The target is a TrmB N-terminal domain-containing transcription regulator from Archaea, with the sequence: MVSMEQVENDMARELMVSMDVIKVYMLLIRKGMLNAREIADELKIDISKVNDALSNLLRDGACIEINGRYEALNPRFAVTNMYRMLCLRMNREVKRNERIDGIASILEKVYDDARR

The starting binder is a nanobody (VHH) with the sequence: QVQLQESGGGLVQAGGSLRLSCTASGRTFSTLAMGWFRQAPGKDREFVAAIDWSGHAADNAGSVKGRFTISRDNAKNTVYLQMNSLKPEDTAVYYCAATSLFVAPRAEFYDYWGQGTQVTVSS

Predicted complex (target, then binder):
Amino acid sequence: MVSMEQVENDMARELMVSMDVIKVYMLLIRKGMLNAREIADELKIDISKVNDALSNLLRDGACIEINGRYEALNPRFAVTNMYRMLCLRMNREVKRNERIDGIASILEKVYDDARR
Amino acid sequence: QVQLQESGGGLVQAGGSLRLSCTASGRTFSTLAMGWFRQAPGKDREFVAAIDWSGHAADNAGSVKGRFTISRDNAKNTVYLQMNSLKPEDTAVYYCAATSLFVAPRAEFYDYWGQGTQVTVSS
């Protein structure tokens, strides 16, 4: 049985992003649209670190901003976009990656469950 | 500059199937992610399905619930939408869309759009 902590660690490793980026993204998929202060309060991390993580998520196409609030894209899209951006930064061809696909599928279930 | 041309629309009975095609020109097709959107009269444009550069697809589970399948044939510069178990509420103009940046279930992420093809589902 794979823990969500393990999935988050795998995601950070596979996408080469900080755990702050993963924690912010995971909060948004669980809680829906939040502003930076709400995220910082919930995660108990510095708002400057939240803003850095949000900047990374926006640049990689993992979330959107509407009037100072942030909404995660469905992991099916977000993980795909993040993986493509990693491949481009590493000058690698974007090919199917079963580990990334597996992570996206697990997180999509979390996302869907939170929206019921 | 990318030009998109849809085809395959028409009139079909409820419960039936239809396959839409969209051919892209003007850029290397493998650099594009593709999407299908639809717009019924008096409603906002709605996300239907998208497919990324590697062929990974997703649909709008809330409205199409796995009844529609998007696929791509890079050799033919074409994206398809296979629509099964059609219902009258699927009646809309269907638009092909393309992006070279991010694939998403939101129209503002797509830079290029086709003219649309009408799909009408009779009861």
């Amino acid at each position: 049985m794979v823990s969500m902590e393990q999935v988050e660690n795998d995601m950070a490793r596979e996408l080469m992003v900080s755990m702050d980026v993963i924690k912010v993204y995971m909060l948004l998929i669980r809680k829906g649209m939040l502003n930076a202060r709400e995220i910082a309060d919930e995660l108990k991390i510095d708002i400057s670190k939240v803003n850095d993580a949000l900047s990374n998520l926006l640049r990689d196409g993992a979330c959107i901003e509407i009037n100072g609030r942030y909404e995660a894209l469905n992991p099916r899209f977000a993980v795909t976009n993040m993986y493509r951006m990693l491949c481009l930064r590493m000058n690698r061809e974007v090919k199917r990656n079963e580990r990334i696909d597996g992570i996206a599928s697990i997180l999509e279930k979390v996302y869907d469950d939170a929206r019921r | 500059q990318v030009q998109l041309q849809e085809s395959g629309g028409g009139l079909v009975q409820a419960g039936g199937s239809l396959r839409l095609s969209c051919t892209a020109s003007g850029r290397t097709f493998s650099t594009l992610a593709m999407g299908w959107f639809r717009q019924a009269p008096g409603k906002d444009r709605e996300f239907v399905a998208a497919i990324d550069w590697s062929g990974h697809a997703a649909d709008n589970a809330g409205s199409v619930k796995g009844r529609f399948t998007i696929s791509r044939d890079n050799a033919k510069n074409t994206v398809y939408l296979q629509m099964n178990s059609l219902k009258p509420e699927d009646t809309a103009v269907y638009y092909c869309a393309a992006t070279s940046l991010f694939v998403a279930p939101r129209a503002e992420f797509y830079d290029y759009w086709g003219q649309g093809t009408q799909v009408t589902v009779s009861s």

The site is largely helical. Target Phe77 meets binder Phe47, Ala58, Val103 and Pro105, while the nanobody's CDR2 loop lies against target Arg76, Thr80 and Arg84. CDR3 reaches target Asp60, Gly61, Asn81, Arg84 and Met85, as well as Ile64 on a strand. Numbering is sequential along each chain and follows no antibody scheme. All structures and binding effects are computed, and none has been tested experimentally. Each mutant is built on the running best, initially the starting design.

Arginine in place of binder Ser54 (CDR2), with asparagine in place of Ser100 (CDR3), sends predicted binding sharply down from the running best. Ser54 grazes target Lys95 and Arg96, and Ser100 makes a backbone hydrogen bond to target Arg84. The mutant has no reliable pose. Added positive charge beside two basic residues is a plausible cause, though the replacements are not separated.

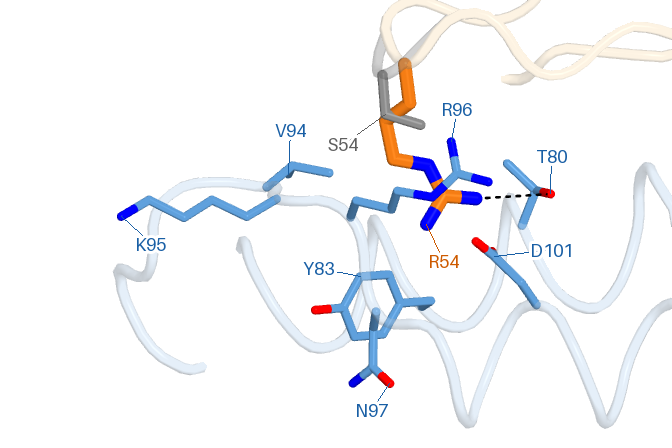
Arginine in place of binder Ser54 near target Lys95 and Arg96, with the old side chain gray, the new one orange and target residues blue. Only one of the repeated predictions is pictured each time, with dashes for its possible hydrogen bonds; the discussion ignores those that don't recur across predictions.

With tyrosine in place of binder Trp53 and glycine in place of Ser54, predicted binding deteriorates. Tyr53 keeps the tryptophan's packing on target Arg84 and adds Val94, while Gly54 only brushes target Val94 and Arg96. These contacts do not explain the decline.

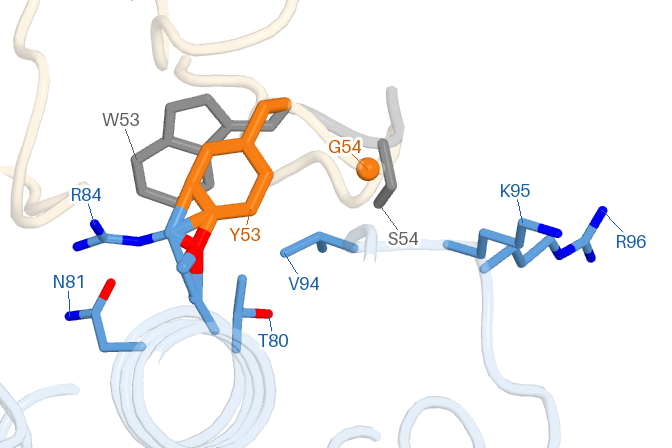
Tyrosine in place of binder Trp53 and glycine in place of Ser54, with target Arg84, Val94 and Arg96.

Arginine in place of binder Trp53, on its own, is a heavy loser for predicted binding. The indole ring rests against target Arg84, whereas the mutant cannot be placed with confidence. Exchanging a neutral ring for a positive charge probably introduces repulsion from that arginine.

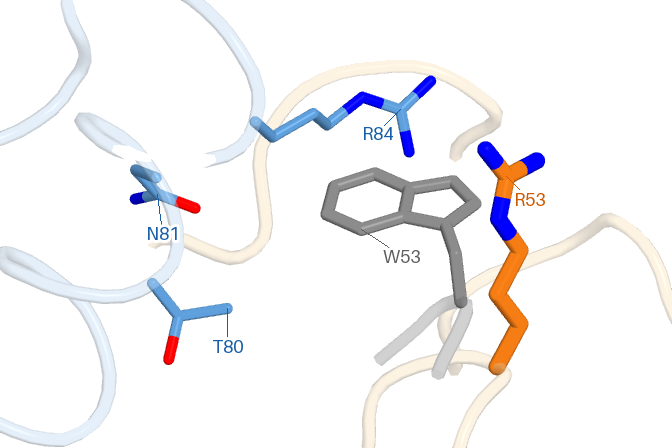
Arginine in place of binder Trp53, with target Thr80, Asn81 and Arg84.

Applied to the running best, valine in place of binder Phe102 and tyrosine in place of Phe109, both in CDR3, are predicted to disfavor binding. The smaller Val102 retains target Gly61, Asn81 and Met85 but no longer reaches Asp60. Tyr109 trades packing on target Ile64 for a hydrogen bond to the Leu58 backbone. The pose shifts and binder Phe47 and Pro105 leave target Phe77, suggesting that the new bond does not repay the lost packing.

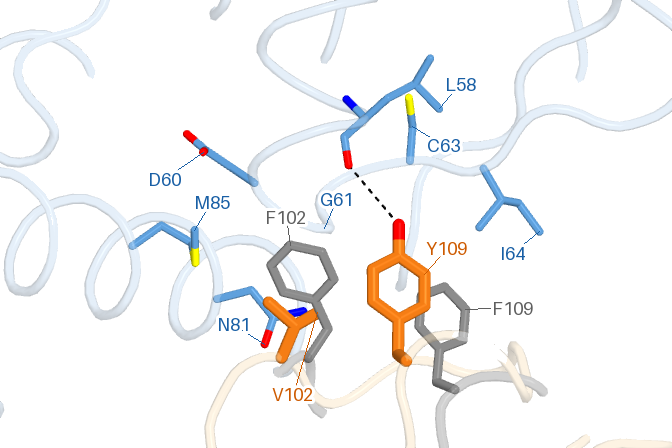
Valine in place of binder Phe102 and tyrosine in place of Phe109, with target Leu58, Asp60, Ile64 and Met85.

Proline in place of binder Trp53 brings predicted binding down. No dependable pose emerges, so any explanation is tentative, but proline removes the aromatic face that meets target Arg84 and may also constrain the CDR2 backbone.

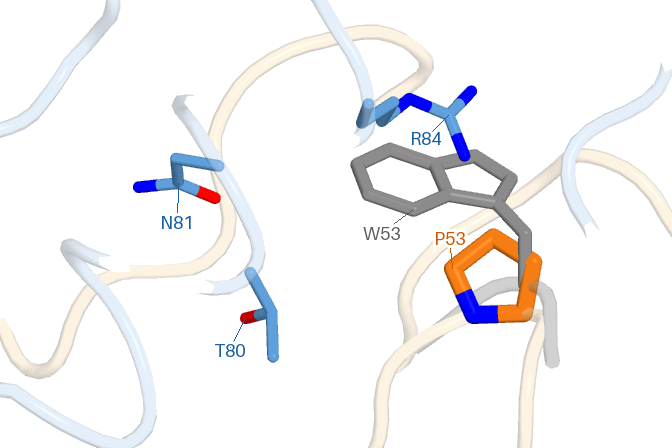
Proline in place of binder Trp53, with target Thr80, Asn81 and Arg84.

With serine in place of binder Ala57, in CDR2, predicted binding improves, and this mutant becomes the running best. The alanine only skims target Arg76; the serine packs against Arg76 and Thr80 and hydrogen bonds to Thr80. A small hydroxyl pairing with the threonine is the likely benefit. Nearby, binder Trp53 gains packing on target Thr80, and binder Asp59 gains a hydrogen bond to target Asn74 and packing on Phe77. Binder Ala58 loses its packing on target Phe77, and binder Ser100 its backbone bond to target Arg84.

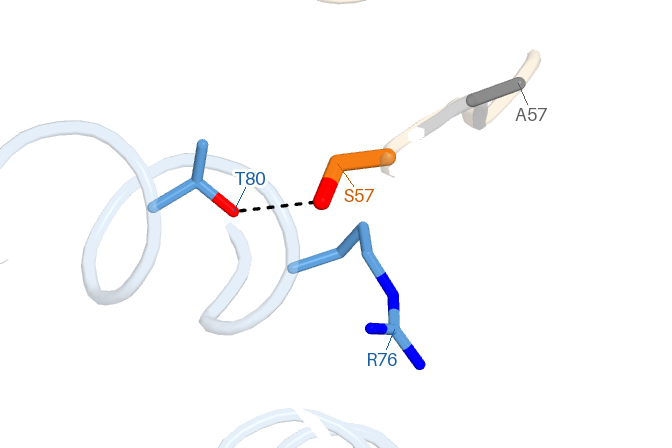
Serine in place of binder Ala57, with target Arg76 and Thr80.

Tyrosine in place of binder Leu32 (CDR1), with histidine in place of Trp53, is a predicted winner, and both replacements carry forward. Neither residue at position 32 makes lasting contact with the target. His53 gives up packing on target Thr80 but stays against Arg84 and now hydrogen bonds to it. A neutral imidazole can accept a bond from arginine, which may account for the gain, although an indirect contribution from Tyr32 cannot be excluded.

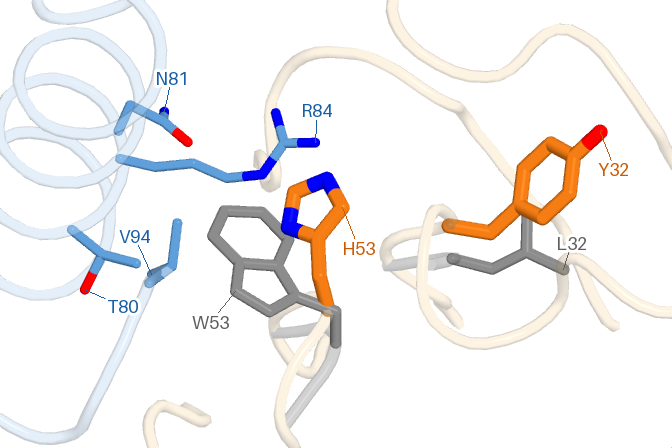
Histidine in place of binder Trp53 and tyrosine in place of Leu32, with target Thr80 and Arg84.

Applied to the new running best, arginine in place of binder His53 and leucine in place of Ala58 strongly disfavor predicted binding. The histidine's bond to target Arg84 is forfeited, a larger side chain enters where Ala58 lightly meets target Arg76 and Phe77, and the pose becomes uncertain. Since Arg53 alone was already costly, little can be concluded about the leucine.

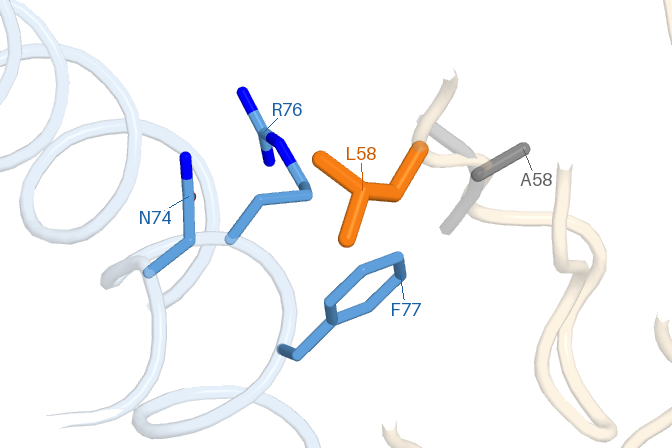
Leucine in place of binder Ala58, laid onto the earlier design's pose, with target Arg76 and Phe77.

Arginine in place of binder Phe102, with isoleucine in place of Phe109, drives predicted binding far down. In the running best, Phe102 spans target Arg59, Asp60, Gly61, Asn81 and Met85, and Phe109 covers target Ile64. The mutant finds no convincing pose, perhaps because both broad, nonpolar rings are removed at once.

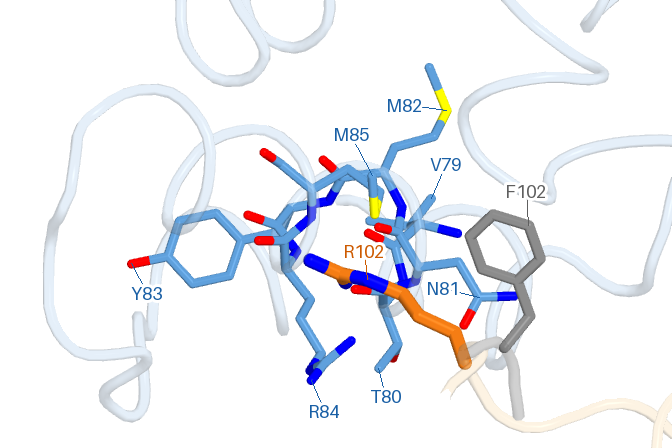
Arginine in place of binder Phe102, laid onto the earlier design's pose, with target Asn81, Arg84 and Met85.

With arginine in place of binder His53 and isoleucine in place of Val103, predicted binding deteriorates severely. Val103, in CDR3, packs against target Phe77 and makes a backbone hydrogen bond to Asn81; the mutant's contacts cannot be assigned reliably. Arginine facing target Arg84 could explain this result without any harm from the isoleucine.

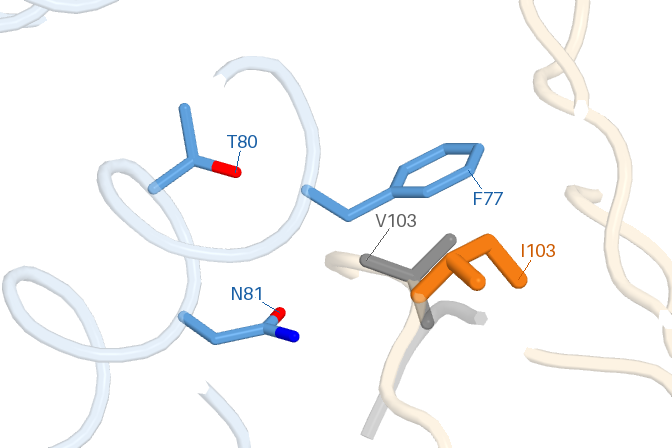
Isoleucine in place of binder Val103, with target Phe77, Thr80 and Asn81.

Arginine in place of binder His56 (CDR2), with phenylalanine in place of Leu101 (CDR3), loses by a wide margin in predicted binding. His56 now lies against target Arg96, and Leu101 makes a backbone hydrogen bond to target Arg84. Without a trustworthy pose for the mutant, repulsion from target Arg96 and crowding by the new ring both remain possible.

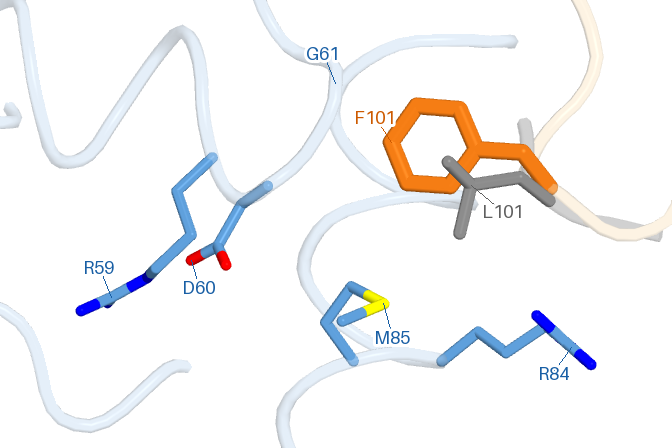
Phenylalanine in place of binder Leu101, laid onto the earlier design's pose, with target Asp60, Arg84 and Met85.

Applied alone, isoleucine in place of binder Asp59, in CDR2, is predicted to disfavor binding strongly. The aspartate packs against target Phe77 and sits near the like-charged Glu108, so removing its charge might seem helpful, yet no stable placement is found. The site may prefer a short polar group, able to reach target Asn74, over a branched hydrocarbon.

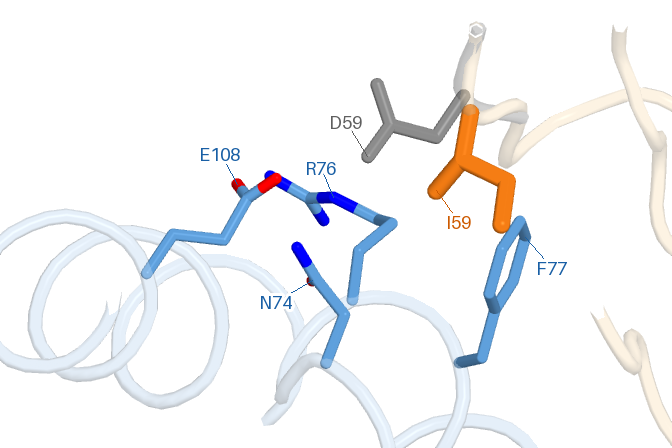
Isoleucine in place of binder Asp59, laid onto the earlier design's pose, with target Asn74, Phe77 and Glu108.

Arginines in place of binder His53 and His56 take predicted binding steeply down. Where the histidines pack against target Arg84 and Arg96, respectively, each new arginine sits close to a like charge. Binder Asp52 and Ser57 also lose their packing on target Thr80. This pose supports the inference that repulsion unsettles CDR2.

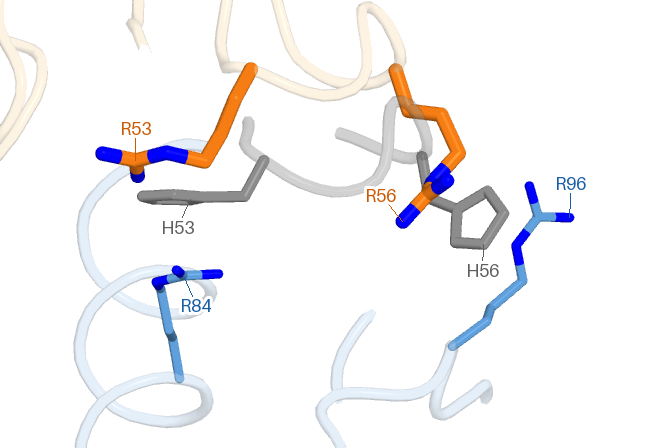
Arginines in place of binder His53 and His56, with target Arg84 and Arg96.

With phenylalanine in place of binder Ala58, predicted binding deteriorates greatly. The alanine makes only glancing contact with target Arg76 and Phe77, but the larger ring yields no credible pose. Light contact here probably does not mean there is room to fill.

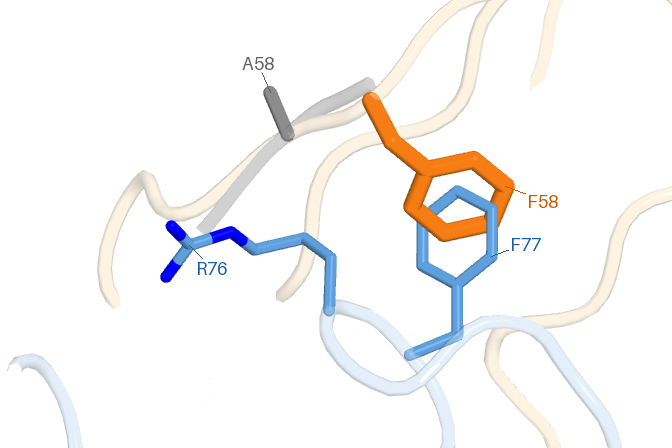
Phenylalanine in place of binder Ala58, laid onto the earlier design's pose, with target Arg76 and Phe77.

Alanine in place of binder Asp59, with tyrosine in place of Phe109, is a predicted loser. Ala59 keeps the contact with target Phe77, adds Arg76 and removes the charge near Glu108, while Tyr109 still packs against target Ile64. The contacts offer no clear reason for the loss.

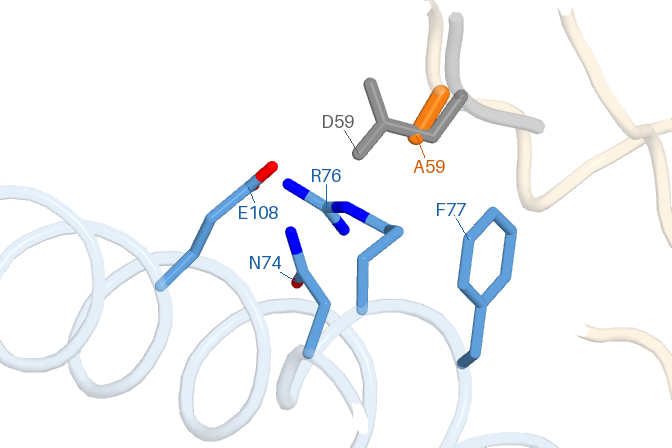
Alanine in place of binder Asp59, with target Asn74, Arg76, Phe77 and Glu108.

Applied to the running best, tryptophan in place of binder Ser100 and proline in place of Phe102 heavily disfavor predicted binding. Ser100 by now only grazes target Arg84, whereas Phe102 covers the patch from target Arg59 to Gly61, together with Asn81 and Met85. The mutant's pose is unresolved; added bulk, loss of the phenyl ring or a distorted CDR3 could each contribute.

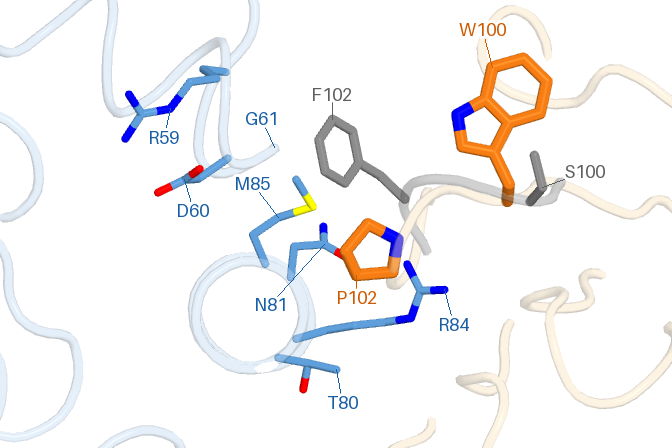
Proline in place of binder Phe102 and tryptophan in place of Ser100, laid onto the earlier design's pose, with target Asp60, Arg84 and Met85.

Tyrosine in place of binder Asp59, with leucine in place of Val103, puts predicted binding far below the running best. Tyr59 keeps target Phe77, adds packing on Arg76, and hydrogen bonds to Thr80 and the Arg76 backbone. Leu103 preserves the valine's contacts. However, binder Ala50, Asp52 and His56 lose their packing on target Phe77, Thr80 and Arg96, respectively. The larger side chains may gain local contacts by displacing the rest of CDR2.

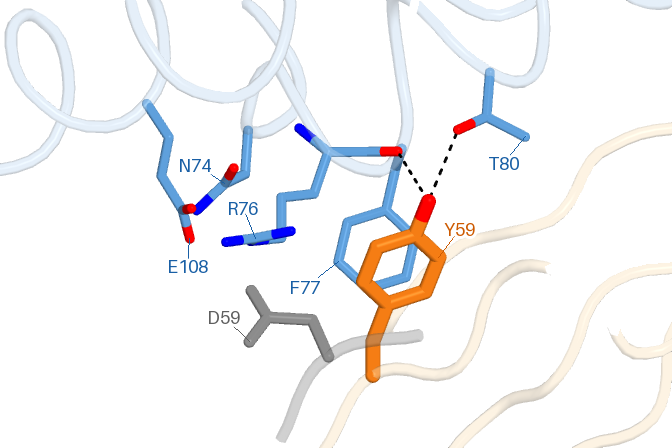
Tyrosine in place of binder Asp59, with target Arg76, Phe77 and Thr80.

With glutamine in place of binder Ala58 and arginine in place of Ala104 (CDR3), predicted binding deteriorates drastically. Both alanines skirt target Phe77, with Ala58 also near target Arg76 and Ala104 near target Leu73. No pose is well supported. Crowding would fit the other enlargements of position 58, though the arginine may share responsibility.

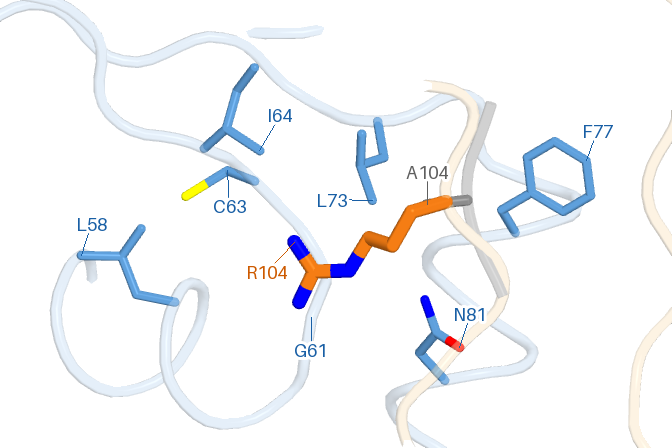
Arginine in place of binder Ala104, laid onto the earlier design's pose, with target Leu73 and Phe77.

Tryptophan in place of binder His56, with alanine in place of Thr99 (CDR3), is a winner for predicted binding, and both are retained. The broader ring keeps the histidine's packing on target Arg96 and extends to Thr80 and Asp101, while binder Ser57 gains a hydrogen bond to the target Arg76 backbone. Position 99 has no persistent target contact in either form, so the tryptophan is the likelier contributor, although it is not tested alone.

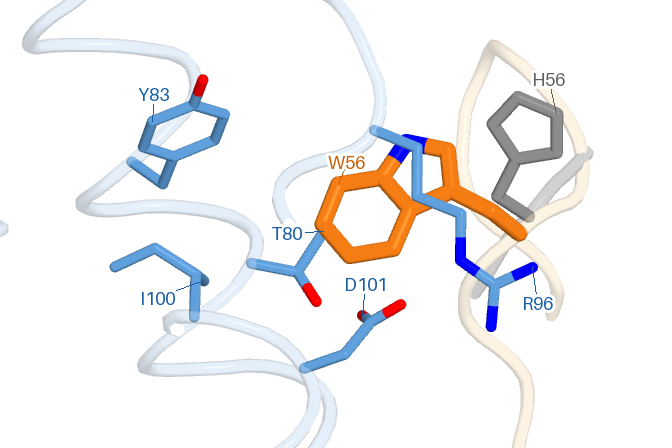
Tryptophan in place of binder His56, with target Thr80, Arg96 and Asp101.

This mutant is the overall best, carrying Tyr32, His53, Trp56, Ser57 and Ala99. It is predicted to bind far better than the starting design, with a confidently modeled interface, and its sequence is: QVQLQESGGGLVQAGGSLRLSCTASGRTFSTYAMGWFRQAPGKDREFVAAIDHSGWSADNAGSVKGRFTISRDNAKNTVYLQMNSLKPEDTAVYYCAAASLFVAPRAEFYDYWGQGTQVTVSS

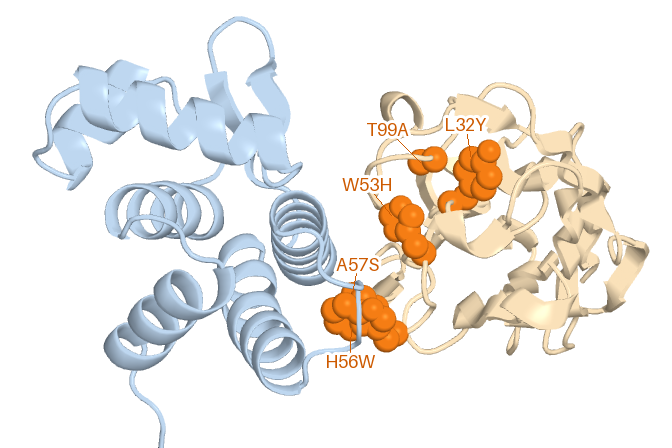
The final complex, with the target pale blue, the binder pale orange and side chains that differ from the start as orange spheres.

The predictions favor a binder that surrounds target Phe77, here through Phe47, Ala50, Asp59, Val103 and Pro105. In CDR3, they favor retaining Phe102 across target Asp60, Gly61, Asn81 and Met85, and Phe109 beside Arg106 on target Ile64, although the two phenylalanines are only ever replaced alongside other changes. Backbone hydrogen bonds from binder Leu101 and Val103 to target Arg84 and Asn81 complete that side.

In CDR2, the predictions favor a small hydroxyl at binder position 57 for target Thr80, with Asp52 packed alongside, and aspartate at 59 for target Asn74 despite the nearby Glu108. The target's arginines appear best met by neutral rings: histidine at binder position 53 for Arg84 and tryptophan at 56 for Arg96. The models argue against positive charge at binder positions 53, 54 and 56, most clearly at 53, against proline at 53, and against bulk at 58 or 59.